Substitutions in a minibinder against a Ceratocystis cupredoxin

The binder covers a surface of the target, a GPI-anchored cupredoxin from Ceratocystis, that is made of short strands, the loops around them and one side of a helix. The binder itself has 64 residues, folded into three strands and a helix. All structures and binding changes described here are predictions from a computational model, not experimental observations.

Target sequence: MRFSLLTLLSATAALAAPSQVSEGTSLEARNDGVTHFVYVTENGIFPPEVHANEGDFIWFRFGYGLNSIVEGEYEQPCQSYGNGFASPSIYHTNSGYYHQVFVVDVPNTEPRWYYSSEDSRCKKGHVAVINPPSDGSQTLANYQARALRAPRVMEFSERGGQMENDN

Starting binder sequence: GKKYIVEVYQSSPDADFLYIVVLNENGEILDFIYIPASERDKVPEYAEELVEKIRKRLEAEEAQ

Predicted starting complex, target first:
Amino acid sequence: MRFSLLTLLSATAALAAPSQVSEGTSLEARNDGVTHFVYVTENGIFPPEVHANEGDFIWFRFGYGLNSIVEGEYEQPCQSYGNGFASPSIYHTNSGYYHQVFVVDVPNTEPRWYYSSEDSRCKKGHVAVINPPSDGSQTLANYQARALRAPRVMEFSERGGQMENDN
Amino acid sequence: GKKYIVEVYQSSPDADFLYIVVLNENGEILDFIYIPASERDKVPEYAEELVEKIRKRLEAEEAQ
Repeated sequence: MRFSLLTLLSATAALAAPSQVSEGTSLEARNDGVTHFVYVTENGIFPPEVHANEGDFIWFRFGYGLNSIVEGEYEQPCQSYGNGFASPSIYHTNSGYYHQVFVVDVPNTEPRWYYSSEDSRCKKGHVAVINPPSDGSQTLANYQARALRAPRVMEFSERGGQMENDN
Repeated sequence: GKKYIVEVYQSSPDADFLYIVVLNENGEILDFIYIPASERDKVPEYAEELVEKIRKRLEAEEAQ
């Protein structure tokens, strides 16, 4: 029997967004993709797993403190991927979130693995994934476990993606 | 004072971590943490600590 506090697998991210988009979009032109919000704070990345379709967008919101996110590869946690995205370092000193978002396009459903790149947070398990493989060959749990053991964290200037106002 | 909503999320049944998410009455995410799934019985304690951290931060901003 569970507590009244619900443990929801993918309830926040996966179930609502992909269902809504896949039924309408798969049969027609794909000009109206869904936006997926991802929150990055000193405490982690939430939700840590996003299921998005081609044409969707990821909007990264940055919380209190100094935060950034960087795309890497599943096999090399906490190291940047040369063709991946990397946000600027965003410093925010109030409650809530910085007024701009970092926007990353979803050009296909291939897995993309990324991490929080300030203060060695990747080595504290602050990692996440867009579209993990459905066959379970690469998992967030395994990526996190290996990130905790990573020898170092690489930080990069911004690349792929854009800062935009949060309207 | 202010009321907060606490939700607990887990990305899969076998996930090593639980996420404790604090929202305001409007459903906006104020902050979150994650803890080892083996510490599930400590969720109330972790949630109370997180809510208090959020409350203190908001009060400090109002005093500015």

At the start, the binder's strands lie across the target's Y39 to P48, and its helix reaches the target's Y64, N94 and S95. Each design is made from the best design so far and compared with it, beginning with the starting binder. Substitutions always refer to the binder.

Design 1. F32H/L58I is expected to be a much weaker binder, and the model cannot place it reliably on the target. The binder's F32, in strand 3, lies against the target's Y39, T41, G44, I45 and F46, and its backbone hydrogen bonds to N43. L58, in the binder's helix, rests on the target's S95. Putting a smaller, polar histidine into that largely nonpolar patch is the likelier cause, although the two substitutions are not tested separately.

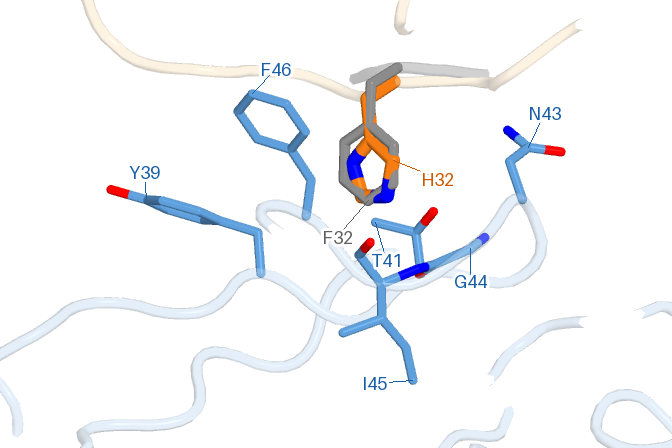
F32H beside the target's Y39, T41 and N43 to F46, with the old side chain in gray, the new one in orange and target residues in blue. The close-ups each come from a single predicted structure, whose polar contacts are dashed; the description keeps to bonds found in a majority of the models.

Design 2. Y9H is expected to be a weaker binder. The binder's Y9, in strand 1, leans against the target's F46. Histidine keeps this contact, but the binder settles in a different position. The smaller, more polar ring is probably a poorer partner for phenylalanine.

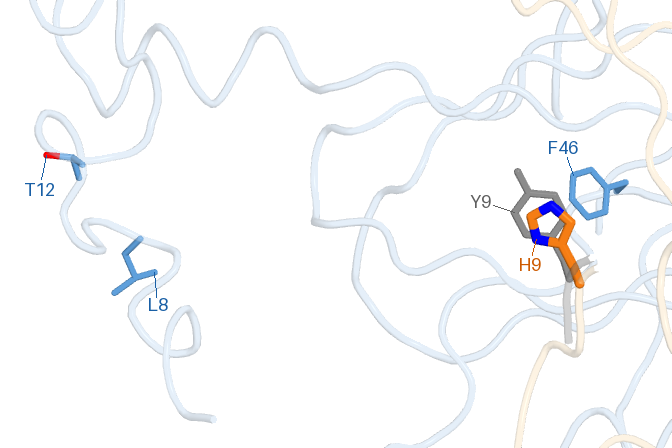
Y9H with the target's L8, T12 and F46.

Design 3. Y9T/R57S is also expected to bind more weakly. Threonine hardly reaches the target's F46, and serine, in the binder's helix, loses the contact that R57 makes with the target's Y64. The binder moves as well. Both substitutions shorten a side chain that touches an aromatic ring, so either could be responsible.

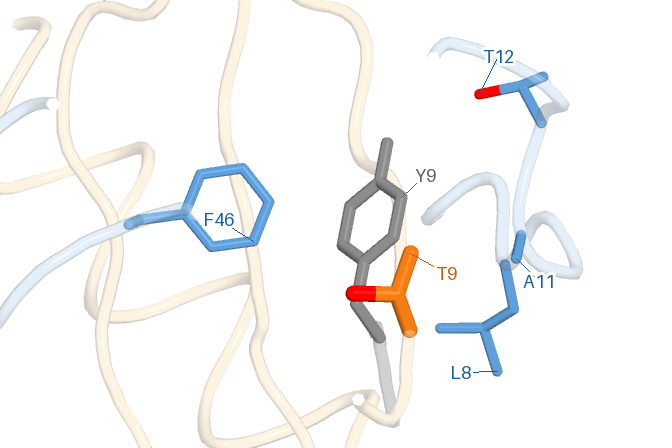
Y9T with the target's L8, A11, T12 and F46.

Design 4. For I33L/E61Q, the expectation is a weaker binder. The binder's I33, in strand 3, sits against the target's N43, which leucine only grazes. In the helix, glutamine keeps the hydrogen bonds that E61 makes to the target's S95 but loses contact with N94. The binder repositions, and its Y34 gives up a hydrogen bond to the backbone of the target's K124. Even conservative substitutions can loosen several contacts.

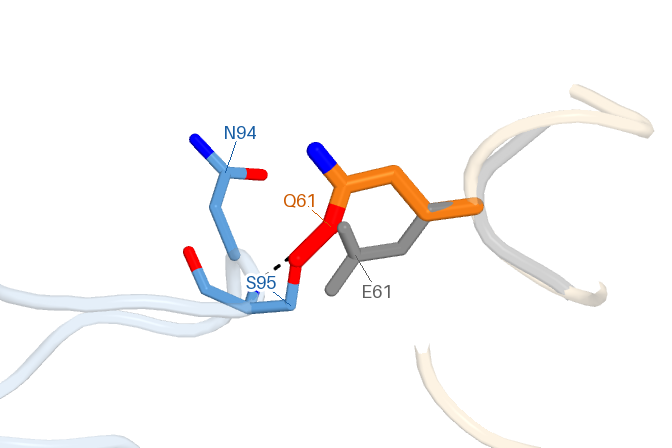
E61Q with the target's N94 and S95, the old binder superimposed on the new pose.

Design 5. I29E/E61K is expected to be a far weaker binder, with no dependable bound arrangement. The binder's I29, in a loop, nestles against the target's Y39 and F46 while its backbone hydrogen bonds to Y97. Glutamate would bring a charge next to those aromatic rings, and lysine at 61 reverses the charge of a side chain that hydrogen bonds to the target's S95. Either change could be costly.

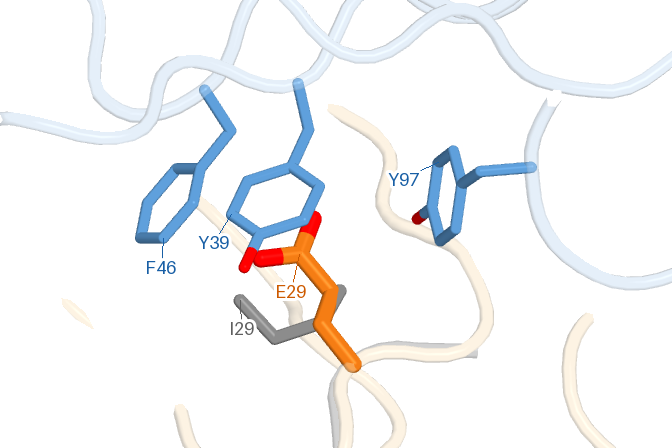
I29E with the target's Y39, F46 and Y97, the variant superimposed on the earlier design's pose.

Design 6. Y9L/R57L is expected to be a weaker binder. Leucine at 9 still meets the target's F46, and leucine at 57 keeps the target's Y64 and adds S95, though the binder sits differently. These contacts alone do not explain the decline. Histidine, threonine and leucine at position 9 all appear in less favored designs, which hints that the large tyrosine ring matters.

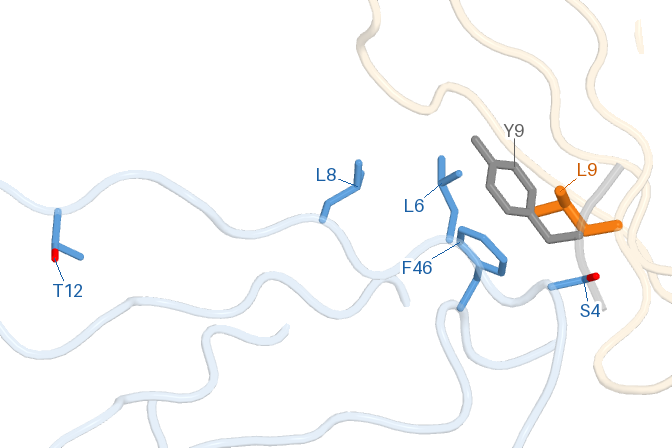
Y9L with the target's S4, L6, L8, T12 and F46.

Design 7. With I33M/E61N, binding is again expected to weaken. Methionine, like leucine before it, only brushes the target's N43. The shorter asparagine at 61 keeps a hydrogen bond to the target's S95 but loses the one to its backbone, along with the N94 contact, and the binder shifts. Isoleucine's branched shape and glutamate's reach may both help here, but their effects cannot be separated.

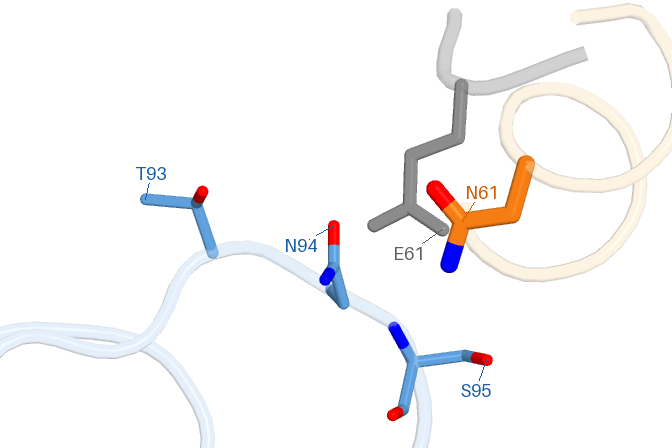
E61N with the target's T93, N94 and S95.

Design 8. S11D is expected to be a weaker binder. The binder's S11 sits in a loop, in faint contact with the target's E49 and L140. Aspartate places a negative charge close to that of E49, so repulsion is the probable explanation.

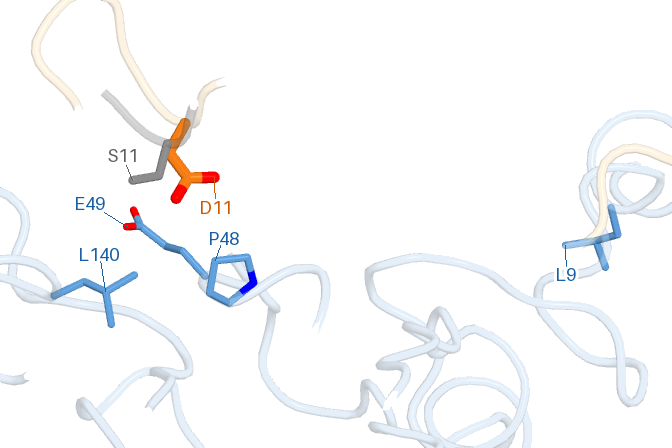
S11D with the target's L9, P48, E49 and L140.

Design 9. Y9H/Y34V is expected to be a much weaker binder, and the model finds no convincing way to dock it. The binder's Y34, in strand 3, rests against the target's H126 and hydrogen bonds to the backbone of K124 and G125. Valine is short and has no hydroxyl for such bonds. Because Y9H alone is predicted to do less harm, Y34V seems to add damage, at least in this pairing.

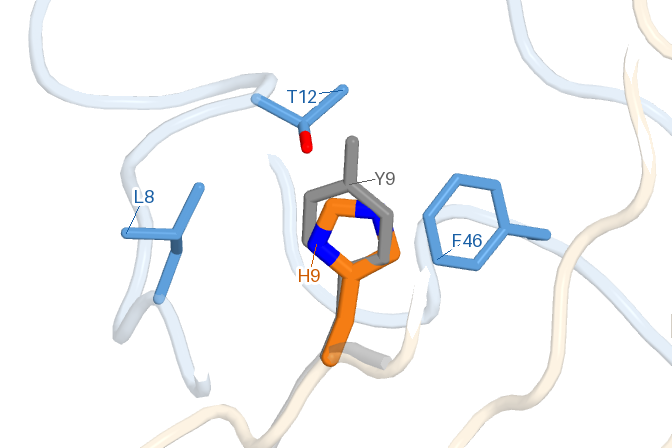
Y9H with the target's L8, T12 and F46, the variant superimposed on the earlier design's pose.

Design 10. Y19K/F32H is likewise expected to be a far weaker binder, with an uncertain placement. The binder's Y19, in strand 2, covers the target's F46 and P48, and its F32 also meets F46. The pair thus replaces aromatic partners of that ring with a charged and a polar side chain. Both designs containing F32H fare very poorly, though each carries another substitution.

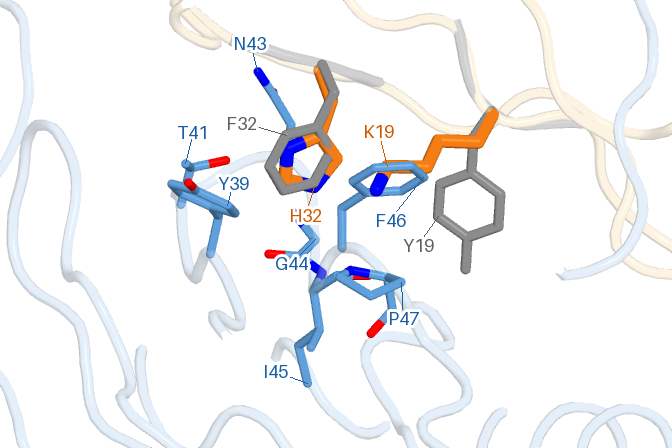
F32H and Y19K with the target's Y39, T41 and N43 to P47, the variant superimposed on the earlier design's pose.

Design 11. K53P is expected to be a weaker binder. Neither lysine nor proline here makes a lasting contact with the target, yet the binder moves and its Y34 loses the hydrogen bond to the backbone of the target's K124. Position 53 is within the binder's helix, where proline cannot donate the usual backbone hydrogen bond. A distorted helix could disturb the interface indirectly.

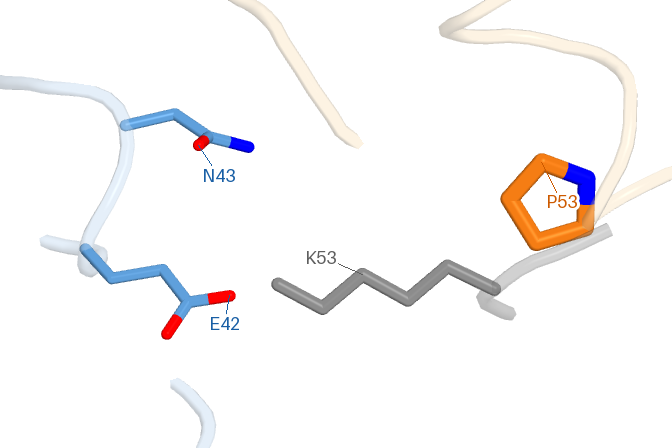
K53P with the target's E42 and N43.

Design 12. D16L is expected to be a stronger binder. The binder's D16, in a loop, only skims the target's A141, whereas leucine lies along A141, Q144 and A145 of the target's helix. Small alanines leave a nonpolar surface that plausibly suits leucine better than a carboxylate. As the binder adjusts, its Y19 gains a hydrogen bond to the target's Q144, and its Y34 gains one to H126. D16L is carried forward in the new best design so far.

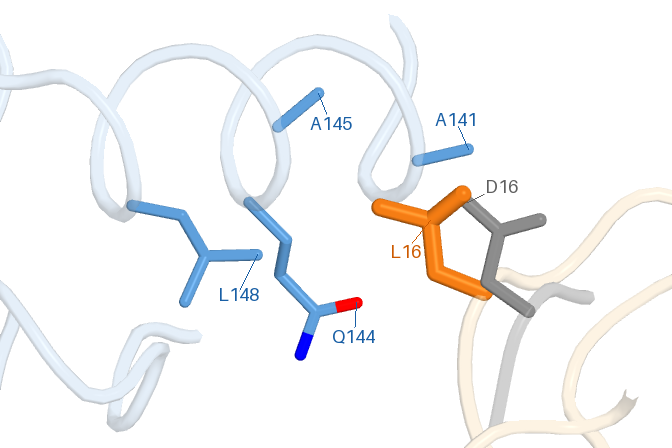
D16L with the target's A141, Q144, A145 and L148.

Design 13. L16E is expected to be a weaker binder. Glutamate lets go of the target's helix and the binder moves, losing the newly gained hydrogen bonds of Y19 and Y34, as well as the contact of its L58 with the target's S95. Both acidic residues fall behind leucine here, suggesting that the site rewards nonpolar character more than length. L16 stays.

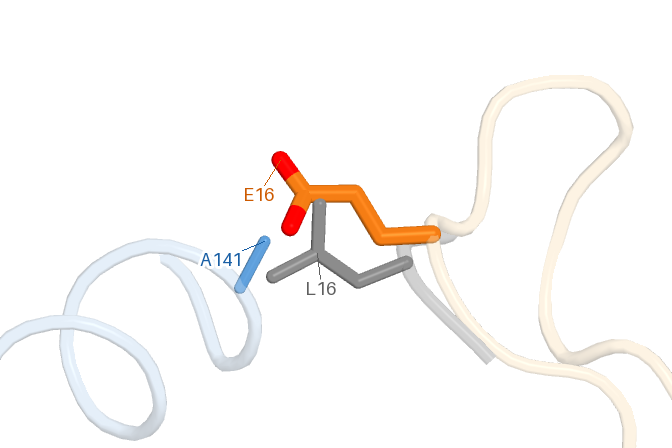
L16E with the target's A141, the old binder superimposed on the new pose.

Design 14. S11P is expected to be a stronger binder. Where serine makes only glancing contact, proline sits against the target's L140. Its ring is nonpolar, brings no charge near the target's E49 and may stiffen the loop. The binder resettles, so that its Y34 trades hydrogen bonds to the target's H126 and K124 backbone for one to the I45 backbone and a contact with G44. The binder's L58 eases away from the target's S95. S11P joins D16L in the best design so far.

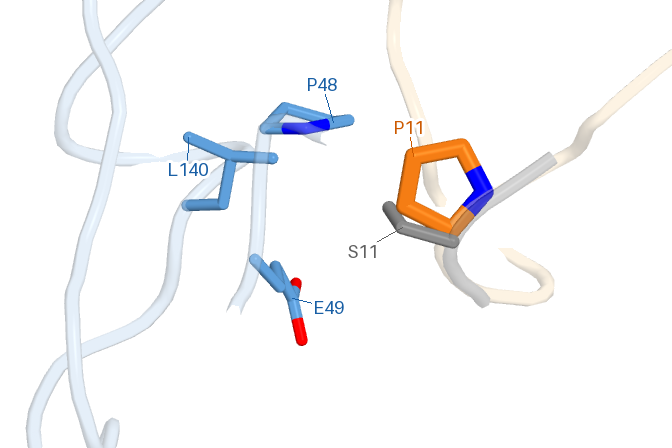
S11P with the target's P48, E49 and L140.

Design 15. Y34F is expected to be about as strong a binder as the best design so far. Without the hydroxyl, the hydrogen bond to the backbone of the target's I45 disappears, and the ring lies against G125 and H126 instead of G44 and H126. The binder's L16 also exchanges contact with the target's Q144 for A141. The hydroxyl appears dispensable in this setting, but the substitution is not kept.

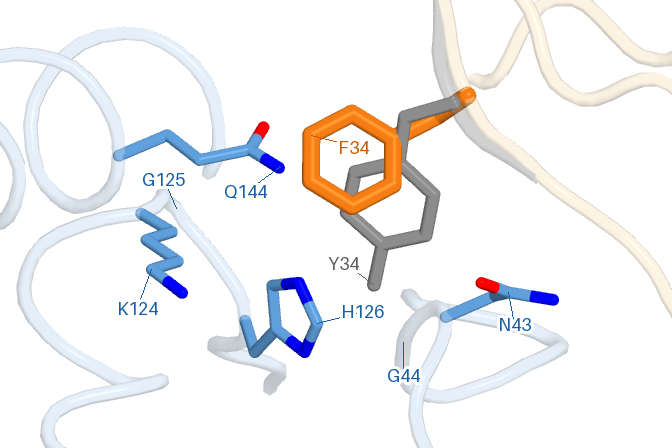
Y34F with the target's N43, G44, K124 to H126 and Q144, the old binder superimposed on the new pose.

Design 16. Y34L/L58E is expected to be a stronger binder. Leucine at 34 gives up tyrosine's hydrogen bond and only lightly touches the target's N43, G44, G125, H126 and Q144. Glutamate at 58 remains at the fringe of the target's S95, as leucine was. The binder's D31 does gain close contact with the target's T41, but the contacts explain little of the improvement, and neither substitution can be credited alone. Both are carried forward in the best design so far.

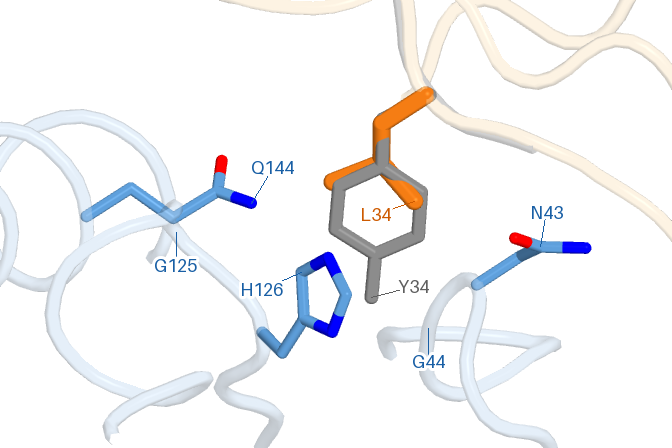
Y34L with the target's N43, G44, G125, H126 and Q144, the old binder superimposed on the new pose.

Design 17. V6F/D31L is expected to be a weaker binder. The binder's D31, in strand 3, hydrogen bonds to the target's T41 and N43. Leucine cannot make those bonds and scarcely reaches N43. In strand 1, phenylalanine loses valine's marginal contact with the target's L6. The binder shifts, and its R57 leaves the target's Y64. The lost hydrogen bonds are the most evident cost, though the bulkier phenylalanine may contribute.

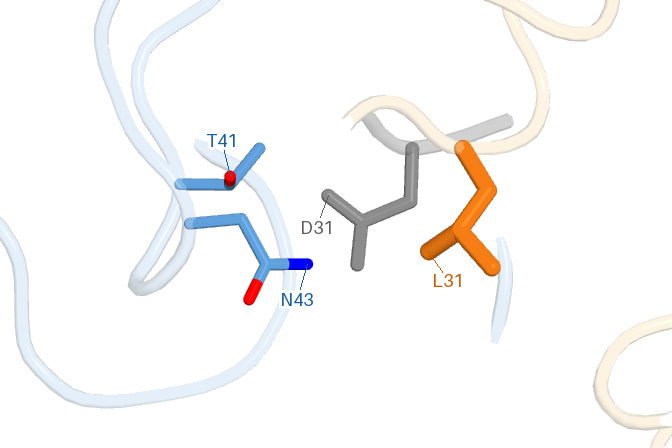
D31L with the target's T41 and N43.

Design 18. With I5V, binding is expected to be essentially unchanged. The binder's I5, in strand 1, only brushes the target's L6, and valine makes no persistent contact. Both residues suit a strand, and so marginal a contact probably contributes little. I5 is retained.

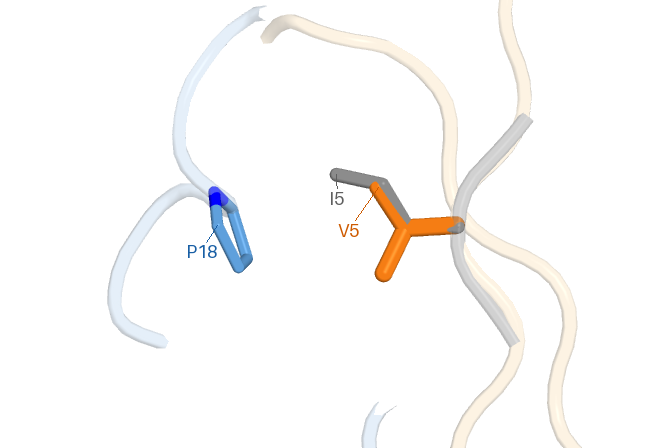
I5V with the target's P18, the old binder superimposed on the new pose.

Design 19. Y19F/L34T is expected to be a much weaker binder. Phenylalanine still covers the target's F46 and P48 but cannot hydrogen bond to Q144, and threonine retains only a faint contact with the target's N43. The binder's P11 moves from the target's L140 to P48, its F17 loses L148, and its D31 loses the hydrogen bond to T41. The hold on the target's helix appears to loosen, but either substitution could be the cause.

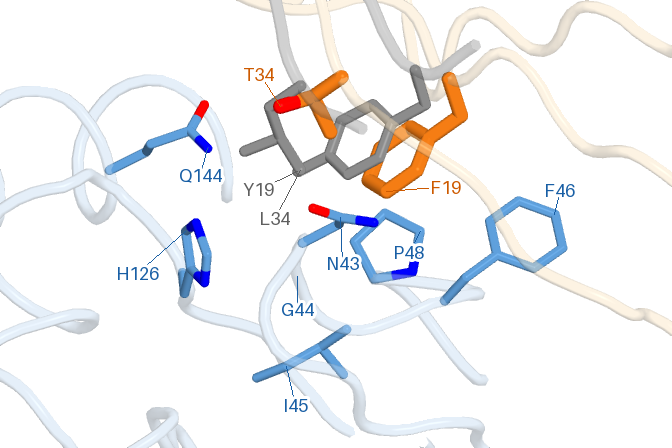
Y19F and L34T with the target's N43 to F46, P48, H126 and Q144.

The best design overall is design 16, which carries S11P/D16L/Y34L/L58E. It is expected to be a much stronger binder than the starting design, and its interface is modelled with confidence.

Final binder sequence: GKKYIVEVYQPSPDALFLYIVVLNENGEILDFILIPASERDKVPEYAEELVEKIRKREEAEEAQ

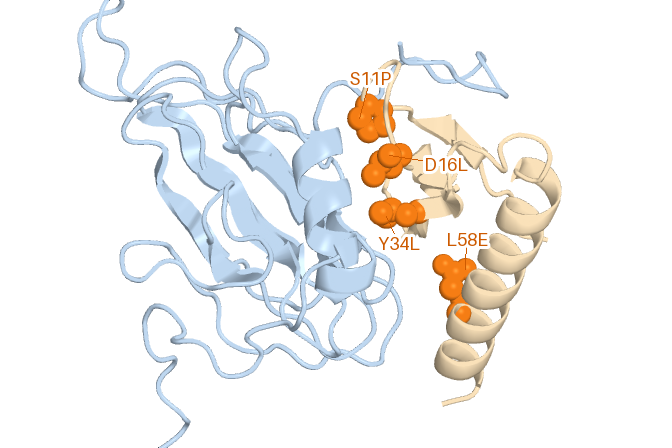
The final complex, with the target in pale blue, the binder in pale orange and the side chains that differ from the start as orange spheres.

The predictions favor a binder that surrounds the target's F46, and the nearby Y39 and P48, with aromatic and nonpolar side chains: Y9, Y19, V21, I29 and F32. Designs that put polar or charged residues at 9, 19, 29 or 32 all fare worse, although most carry a second substitution. On the target's helix, the predictions favor proline at binder position 11 against L140 and leucine at 16 against Q144 and A145, with F17 reaching L148.

Polar groups appear most useful where they have a partner. The binder's D31 hydrogen bonds to the target's T41 and N43, its Y19 to Q144 and its E61 to S95, while its I33 and R57 rest against the target's N43 and Y64. Position 34 seems not to need a hydroxyl, since it accepts phenylalanine, or leucine alongside E58. The short, branched valine and threonine appear there only in pairs predicted to bind far more weakly. The clearest things to avoid, according to the single substitutions, are an acidic residue at binder position 11 or 16, histidine at 9 and proline within the helix at 53.